The target was a DUF3539 domain-containing protein from the Oscillatoriaceae, a family of cyanobacteria. Its binding site was a group of β-strands and adjoining loops, offering a mixture of polar, aromatic and aliphatic side chains.

Target sequence: MSPPGANVHETTENYLNHPTFGLLYGVCPLQDNQELFTTIYAMRLFFVITYNGVDIHVEPVGRADSRLLIENYLRRLREQGNLQEYKKILCRYQQIFQVKTVAL

The binder was a nanobody, which began as: EVQLVESGGGLVQPGGSLRLSCTASGMISGNNVMGWYRQAPGNQRELAATINSRNYKMYADSVKGRFTISRDKNTVYLQMNSLKPEDTAVYYCHLKLVEDPGDVTEYWGQGTQVTVSS

Computed backbone of the complex, before any changes:
């Protein structure tokens, strides 16, 4: 079943198989060439992944900093009126941090 | 419903090279991660190299600079240079199909032996 609203879509979800930590799930973009990732099952470890052409750089990031990064992105989406992406990222945020509701 | 067929293993002298290939039969759609795991006798299976659907690559530290993974559609290749006896293992092609974070399906090849004689 295809998700509605995605254009080049399905490729907006990004996965990497880390040699040590297993499958990583792309949570949200940060800057032009950076994305935040988390471990797929426990969602306790976080990484900022920086793209340089086909090469990638992986940098661990603490849970509290990761939460702030996602919250900042959510705030920007709301300010831009991008409600479809906002709802998608908010669902991820709630799942990762086990919050039931919170509008930003 | 997906089958992975590996080829390219064999016996090689230290310092030599081998190229493994793996073709996925069947439909691969959406998000996926392909790569190579290896297992030496008595050891746990470990990830050697991996590539995702956006062509981003990751390597185990033990093979960085010596192994290169690449992909052409449903076929993944592993170029192994400067081979060492410690690279001796069965190499397994691996595919993860991800429909969403909670729905991951894994497929494994039957394995191909790489032996680096001392």
């Amino acid at each position: 079943m295809s998700p509605p609203g995605a254009n080049v879509h399905e490729t907006t979800e990004n996965y990497l198989n880390h040699p040590t930590f297993g499958l990583l799930y792309g949570v949200c973009p940060l800057q032009d060439n950076q994305e935040l990732f988390t471990t797929i099952y426990a969602m306790r470890l976080f990484f900022v992944i920086t793209y340089n052409g086909v090469d990638i750089h992986v940098e661990p990031v603490g849970r509290a900093d990761s939460r702030l990064l996602i919250e900042n992105y959510l705030r920007r989406l709301r300010e831009q009126g991008n409600l479809q992406e906002y709802k998608k990222i908010l669902c991820r945020y709630q799942q990762i941090f086990q919050v039931k509701t919170v509008a930003l | 419903e997906v089958q992975l067929v590996e080829s390219g293993g064999g016996l090689v002298q230290p310092g030599g090279s081998l190229r493994l290939s793996c073709t996925a039969s069947g439909m691969i759609s959406g998000n996926n991660v392909m790569g190579w795991y290896r297992q030496a006798p008595g050891n746990q299976r470990e990830l050697a190299a991996t590539i995702n659907s956006r062509n981003y690559k990751m390597y185990a530290d033990s093979v960085k600079g010596r192994f290169t993974i690449s992909r052409d559609k449903n076929t993944v290749y592993l170029q192994m240079n400067s081979l060492k006896p410690e690279d001796t293992a069965v190499y397994y092609c691996h595919l993860k199909l991800v429909e969403d974070p909670g729905d991951v399906t894994e497929y494994w090849g039957q394995g191909t032996q790489v032996t680096v004689s001392s």

None of these nanobodies was made or assayed, so every structure and outcome below is a computed prediction. Residues are numbered sequentially along each chain, without an antibody numbering scheme. In each round, mutations were applied to the parent sequence, meaning the best design up to that point, and the variant was compared with it.

## Round 1: K57R

K57R, in CDR2, was predicted to be tolerated, and the parent sequence stayed as it was. Lys57 had only grazed the target's Ile56, while arginine rested against the target's Val54. Exchanging one long, positive side chain for another apparently just relocated a minor contact.

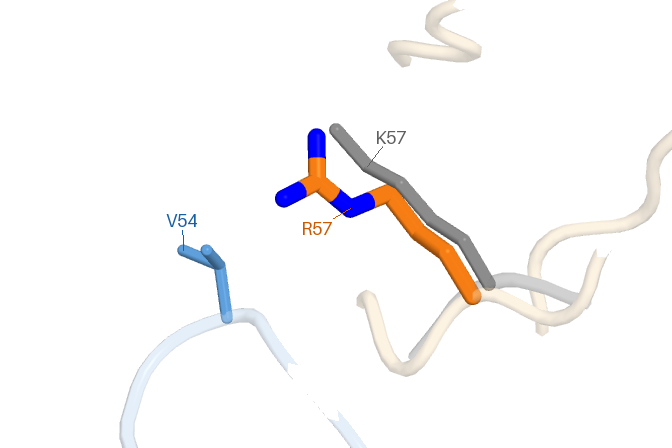
K57R, with the old side chain in gray, the new one in orange and the target's Val54 in blue. The close-ups each come from a single predicted structure, whose polar contacts are dashed; a bond that most other predictions lack is treated as absent in the text.

## Round 2: Y56W

The CDR2 mutation Y56W came out far ahead in the prediction and was carried forward. Tyr56 had leaned on the target's Tyr51, whereas tryptophan also reached Phe37, Ile49 and Ile56. Its larger ring system probably covered this hydrophobic patch more fully. Nearby, the binder's Asn55 and Met58 gained contacts with the target's Val54 and Val58, respectively.

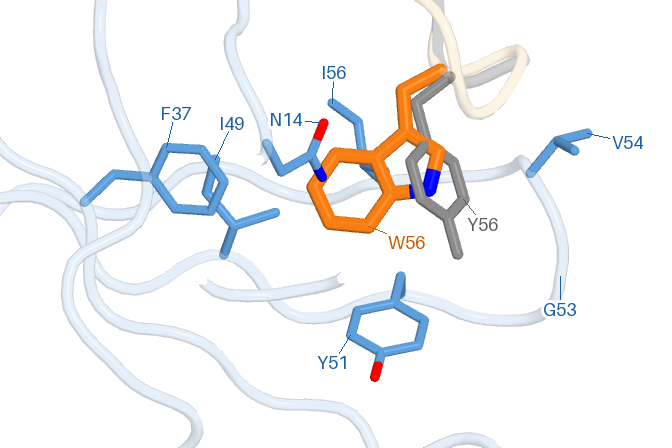
Y56W among target residues including Phe37, Ile49, Tyr51 and Ile56.

## Round 3: R54Y

R54Y, also in CDR2, was predicted to be highly damaging and was discarded. Arg54 had lain against the target's Asn14 and formed a salt bridge with its Glu35. The variant could not be placed reliably on the target, plausibly because a rigid, neutral ring could not replace that charge pairing.

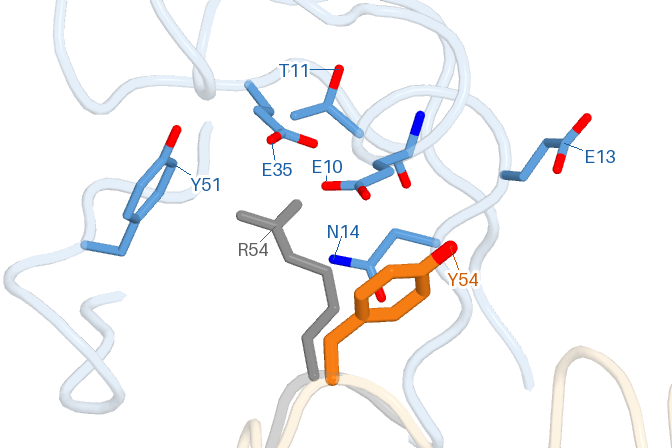
R54Y overlaid on the earlier design's pose, near the target's Asn14 and Glu35.

## Round 4: N31H and D100I

Together, N31H in CDR1 and D100I in CDR3 came out far behind in the prediction, and neither was kept. Asn31 had contacted the target's Tyr15, which Asp100 only brushed. No dependable binding arrangement emerged, and the loss could not be assigned to either mutation alone.

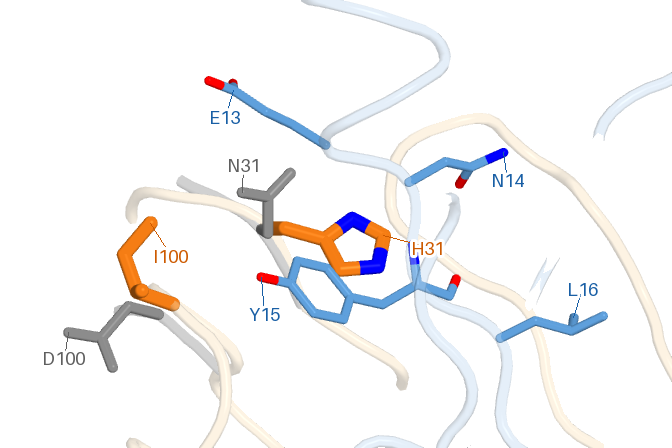
N31H and D100I overlaid on the earlier design's pose, beside target residues Glu13 to Leu16.

## Round 5: D100S

D100S was predicted to be harmless but brought no gain, so Asp100 remained. Serine skimmed the target's Tyr15 just as aspartate had, and a few contacts shifted elsewhere. The negative charge therefore seemed dispensable at this edge of the interface.

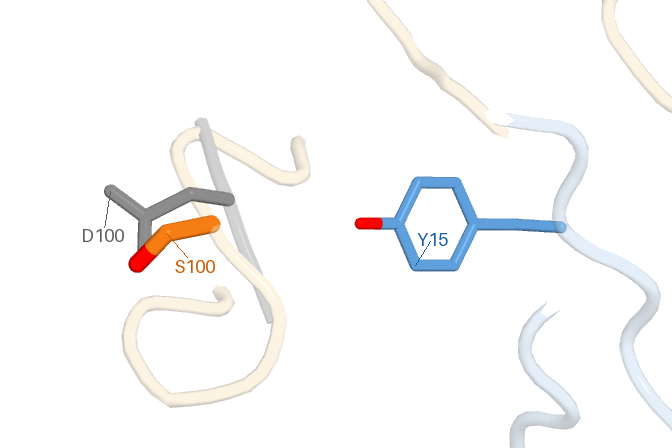
D100S next to the target's Tyr15.

## Round 6: K96I

K96I, in CDR3, was predicted to be advantageous and entered the parent sequence. Lys96 had hydrogen-bonded to the target's Asn17. Isoleucine instead nestled against both Asn17 and Leu23, while the binder's Val33 lost touch with Asn17. Lysine is costly to shield from water, so nonpolar packing may have been worth more than the hydrogen bond.

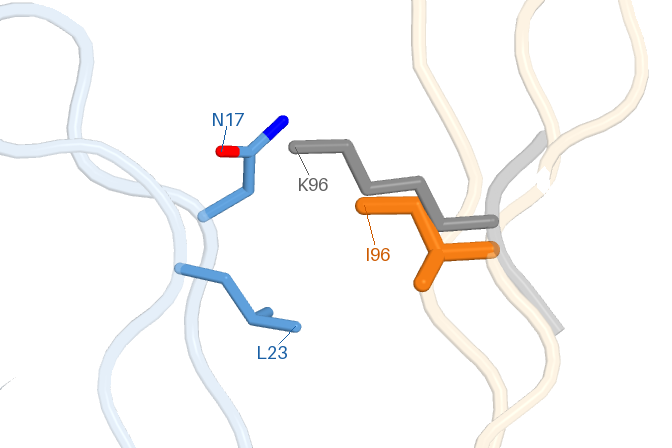
K96I with the target's Asn17 and Leu23.

## Round 7: N31V and T50Q

The pairing of N31V in CDR1 with T50Q in CDR2 came out ahead in the prediction, and both were retained. Asn31 had hydrogen-bonded to the target's Glu13 backbone and touched Tyr15, but valine made no lasting contact. Gln50 preserved threonine's packing against the target's Asn17 and added a hydrogen bond to its backbone.

Among other shifts, the binder's framework Lys64 gained a salt bridge with the target's Asp55. Glutamine's longer reach offered one possible explanation, though neither mutation was tried separately.

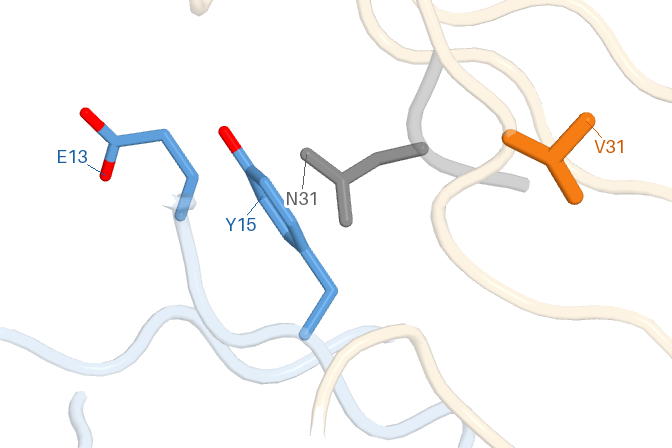
N31V near the target's Glu13 and Tyr15.

## Round 8: W56V

W56V was predicted to be very harmful and was dropped. Trp56 had by now spanned the target's Leu16, Asn33, Phe37, Ile49 and Tyr51, of which valine reached only Leu16 and Tyr51. The binder's Arg54 also lost a hydrogen bond to the target's Thr12 backbone. Hydrophobic character without sufficient size appeared inadequate here.

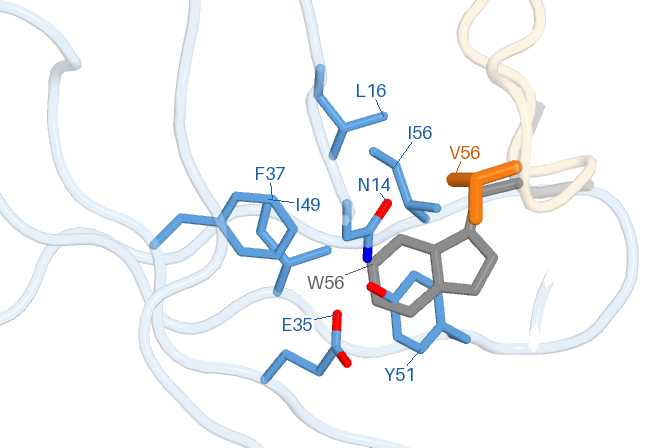
W56V among target residues including Leu16, Phe37, Ile49 and Tyr51.

## Round 9: G102Y

With G102Y in CDR3, the design came out about level in the prediction, leaving the parent sequence unchanged. Gly102 had no consistent partner, while tyrosine met the target's Tyr41 and Met43, and the binder's Pro101 picked up the target's Tyr25. The contacts did not explain why this extra packing earned nothing.

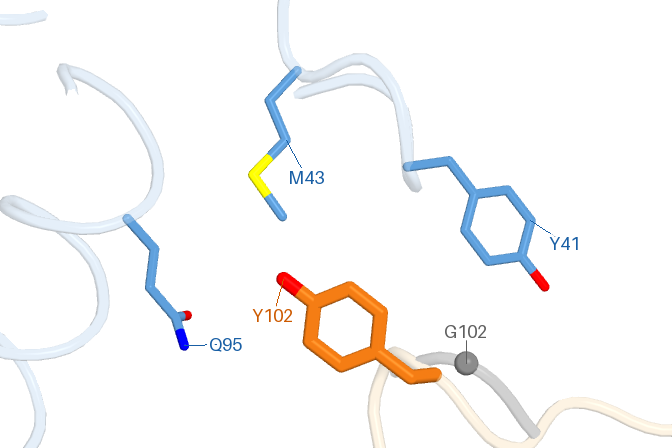
G102Y with the target's Tyr41, Met43 and Gln95.

## Round 10: N52D and R54D

Combining N52D and R54D in CDR2 was predicted to be severely damaging, so both were set aside. Asn52 had hydrogen-bonded to the target's Asn14 and Tyr15 backbone, while Arg54 engaged Thr12, Asn14 and Glu35. The modelled complex became uncertain. Aspartate side chains normally cannot donate hydrogen bonds, and Glu35 might have repelled the new charges, but each mutation's share was unknown.

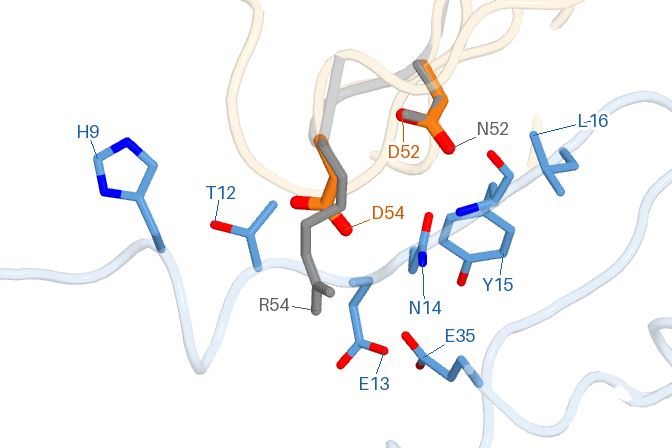
N52D and R54D overlaid on the earlier design's pose, near the target's Asn14, Tyr15 and Glu35.

## Round 11: R54I

R54I came out behind in the prediction and was not adopted. Isoleucine maintained the contact with the target's Asn14 but gave up the Glu35 salt bridge and the hydrogen bond to the Thr12 backbone. This suggested that arginine's charged tip contributed something that packing alone could not supply.

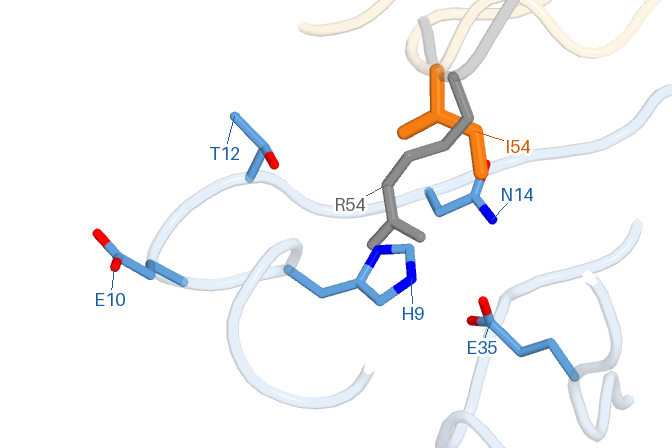
R54I beside target residues including Thr12, Asn14 and Glu35.

## Round 12: S53L

The CDR2 mutation S53L was predicted to be tolerated, without displacing the parent sequence. Serine's hydrogen bond to the target's Glu13 backbone gave way to leucine's packing against the target's Thr12, in what looked like an even trade.

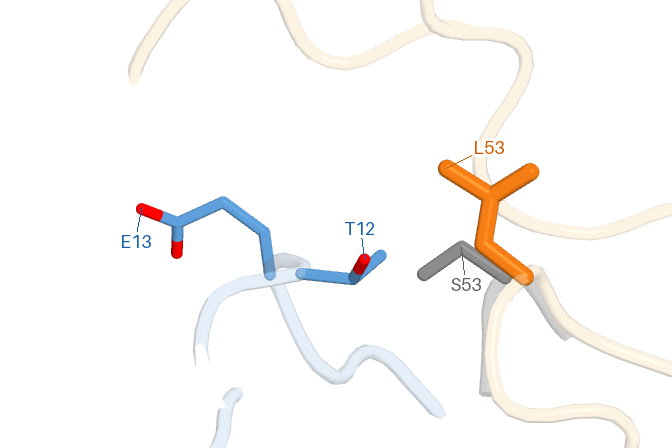
S53L with the target's Thr12 and Glu13.

## Round 13: R54T

R54T fell far behind in the prediction, and Arg54 stayed. No trustworthy placement was found for the variant. Short and uncharged, threonine was probably unable to reproduce arginine's links to the target's Thr12 and Glu35, and it may have offered Asn14 less packing surface than isoleucine had.

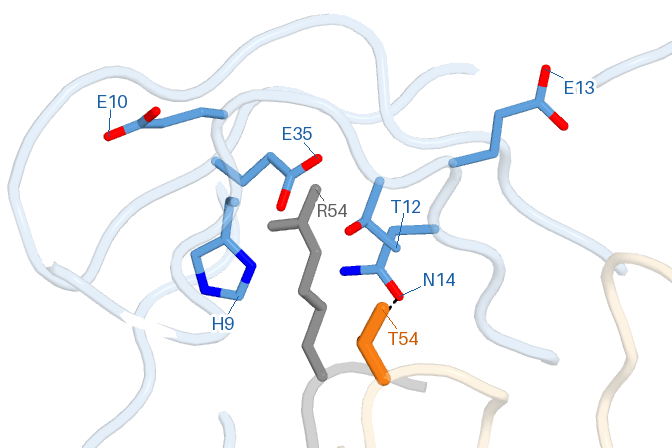
R54T near target residues including Thr12, Asn14 and Glu35.

## Round 14: W56Y

W56Y, which restored the starting residue, was predicted to be strongly harmful and was rejected. Tyrosine touched the target's Leu16, Tyr51 and Ile56 but missed Asn33, Phe37 and Ile49, which tryptophan had reached. In agreement with round 2, a smaller aromatic ring seemed unable to cover the patch.

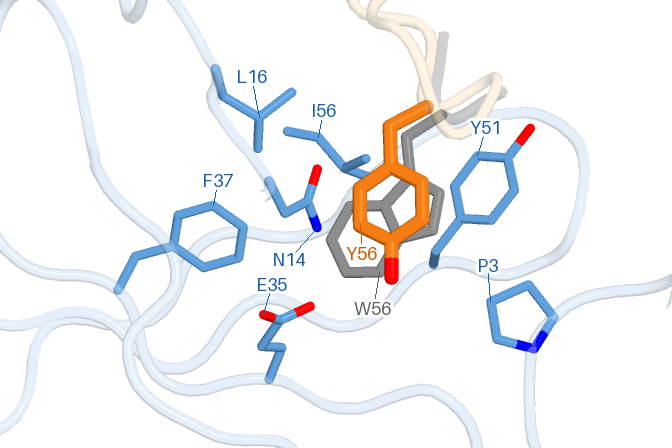
W56Y among target residues including Leu16, Phe37, Tyr51 and Ile56.

## Round 15: N52P

The N52P variant came out far behind in the prediction and went no further. Its position on the target was unresolved. Proline could not supply asparagine's hydrogen bonds to the target's Asn14 and Tyr15 backbone, and its ring may also have distorted CDR2.

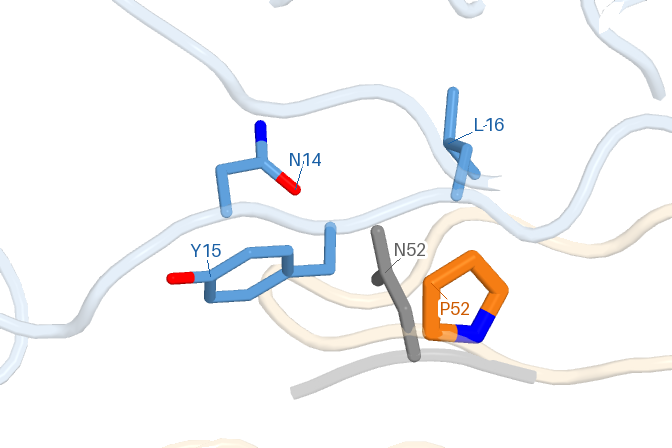
N52P overlaid on the earlier design's pose, beside the target's Asn14, Tyr15 and Leu16.

## Round 16: V33I

In CDR1, V33I was predicted to be harmless, and the parent sequence kept valine. Isoleucine extended the existing contact with the target's Tyr15 to Leu16 and Asn17, and the binder's Lys57 gained a backbone hydrogen bond to the target's Tyr51. However, the binder's Ile96 lost its contact with the target's Leu23, perhaps offsetting these additions.

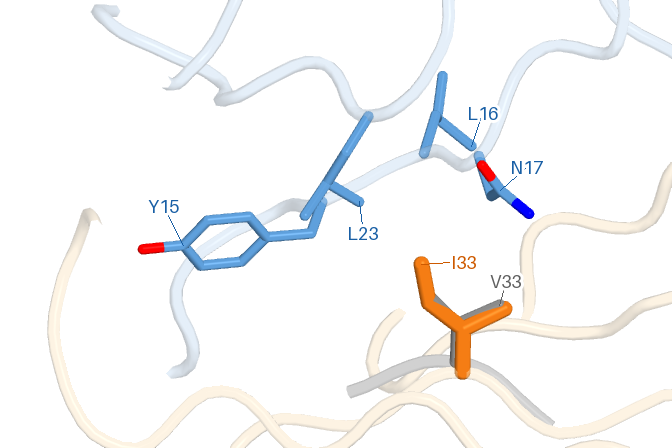
V33I with the target's Tyr15, Leu16, Asn17 and Leu23.

## Round 17: N52I and Y59R

N52I and Y59R, both in CDR2, were jointly predicted to be very damaging and were discarded. Asn52 had hydrogen-bonded to the target's Asn14 and Tyr15, whereas Tyr59 scarcely reached its Val54 and Asp55. The variant gave no reliable complex. Losing the hydrogen bonds was a plausible cause, although Y59R could have contributed.

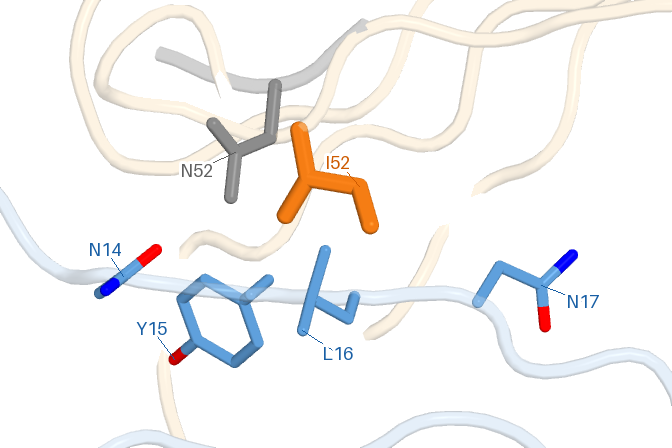
N52I overlaid on the earlier design's pose, alongside target residues Asn14 to Asn17.

## Round 18: G102R

G102R came out roughly even in the prediction and was not carried forward. Where glycine had made no persistent contact, arginine only brushed the target's Ile40, Tyr41 and Met43. As with tyrosine, the position seemed to have room for a large side chain but little use for one.

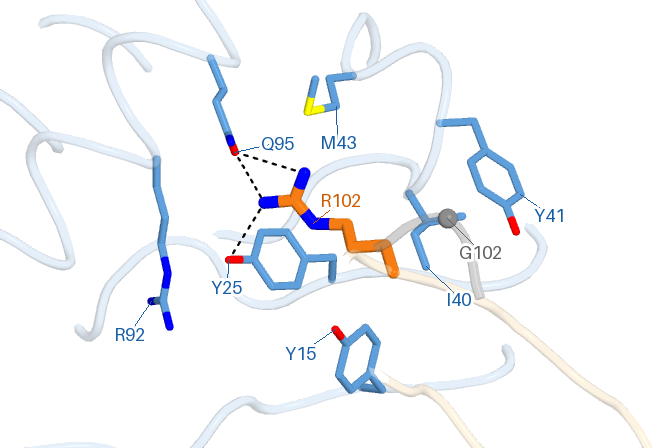
G102R near target residues including Ile40, Tyr41 and Met43.

## The final design and what the target favored

The best design was the one from round 7, carrying N31V, T50Q, Y56W and K96I. It came out far ahead of the starting nanobody in the prediction, and its interface was modelled with confidence.

Final sequence: EVQLVESGGGLVQPGGSLRLSCTASGMISGVNVMGWYRQAPGNQRELAAQINSRNWKMYADSVKGRFTISRDKNTVYLQMNSLKPEDTAVYYCHLILVEDPGDVTEYWGQGTQVTVSS

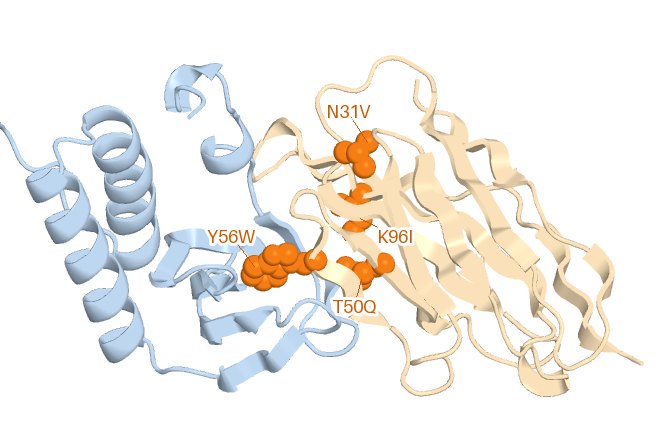
The final complex, with the target in pale blue, the binder in pale orange and the side chains changed from the start as orange spheres.

The predictions favored an interface built around the binder's CDR2. Position 56 called for tryptophan's broad ring over the target's Leu16, Phe37, Ile49 and Tyr51. Position 54 did best with arginine, long and positive enough to engage the target's Glu35 and Thr12 backbone, and position 52 with asparagine, hydrogen-bonding to Asn14 and the Tyr15 backbone. Around the target's Asn17, the favored design offered nonpolar Ile96 and hydrogen bonds from framework Tyr37 and from Gln50, the latter assessed only together with Val31.

The predictions argued against shrinking the binder's Trp56, removing the positive charge of Arg54 or replacing the amide of Asn52. Binder positions 33, 53, 57, 100 and 102 each accepted single mutations without a predicted gain, even where new contacts appeared.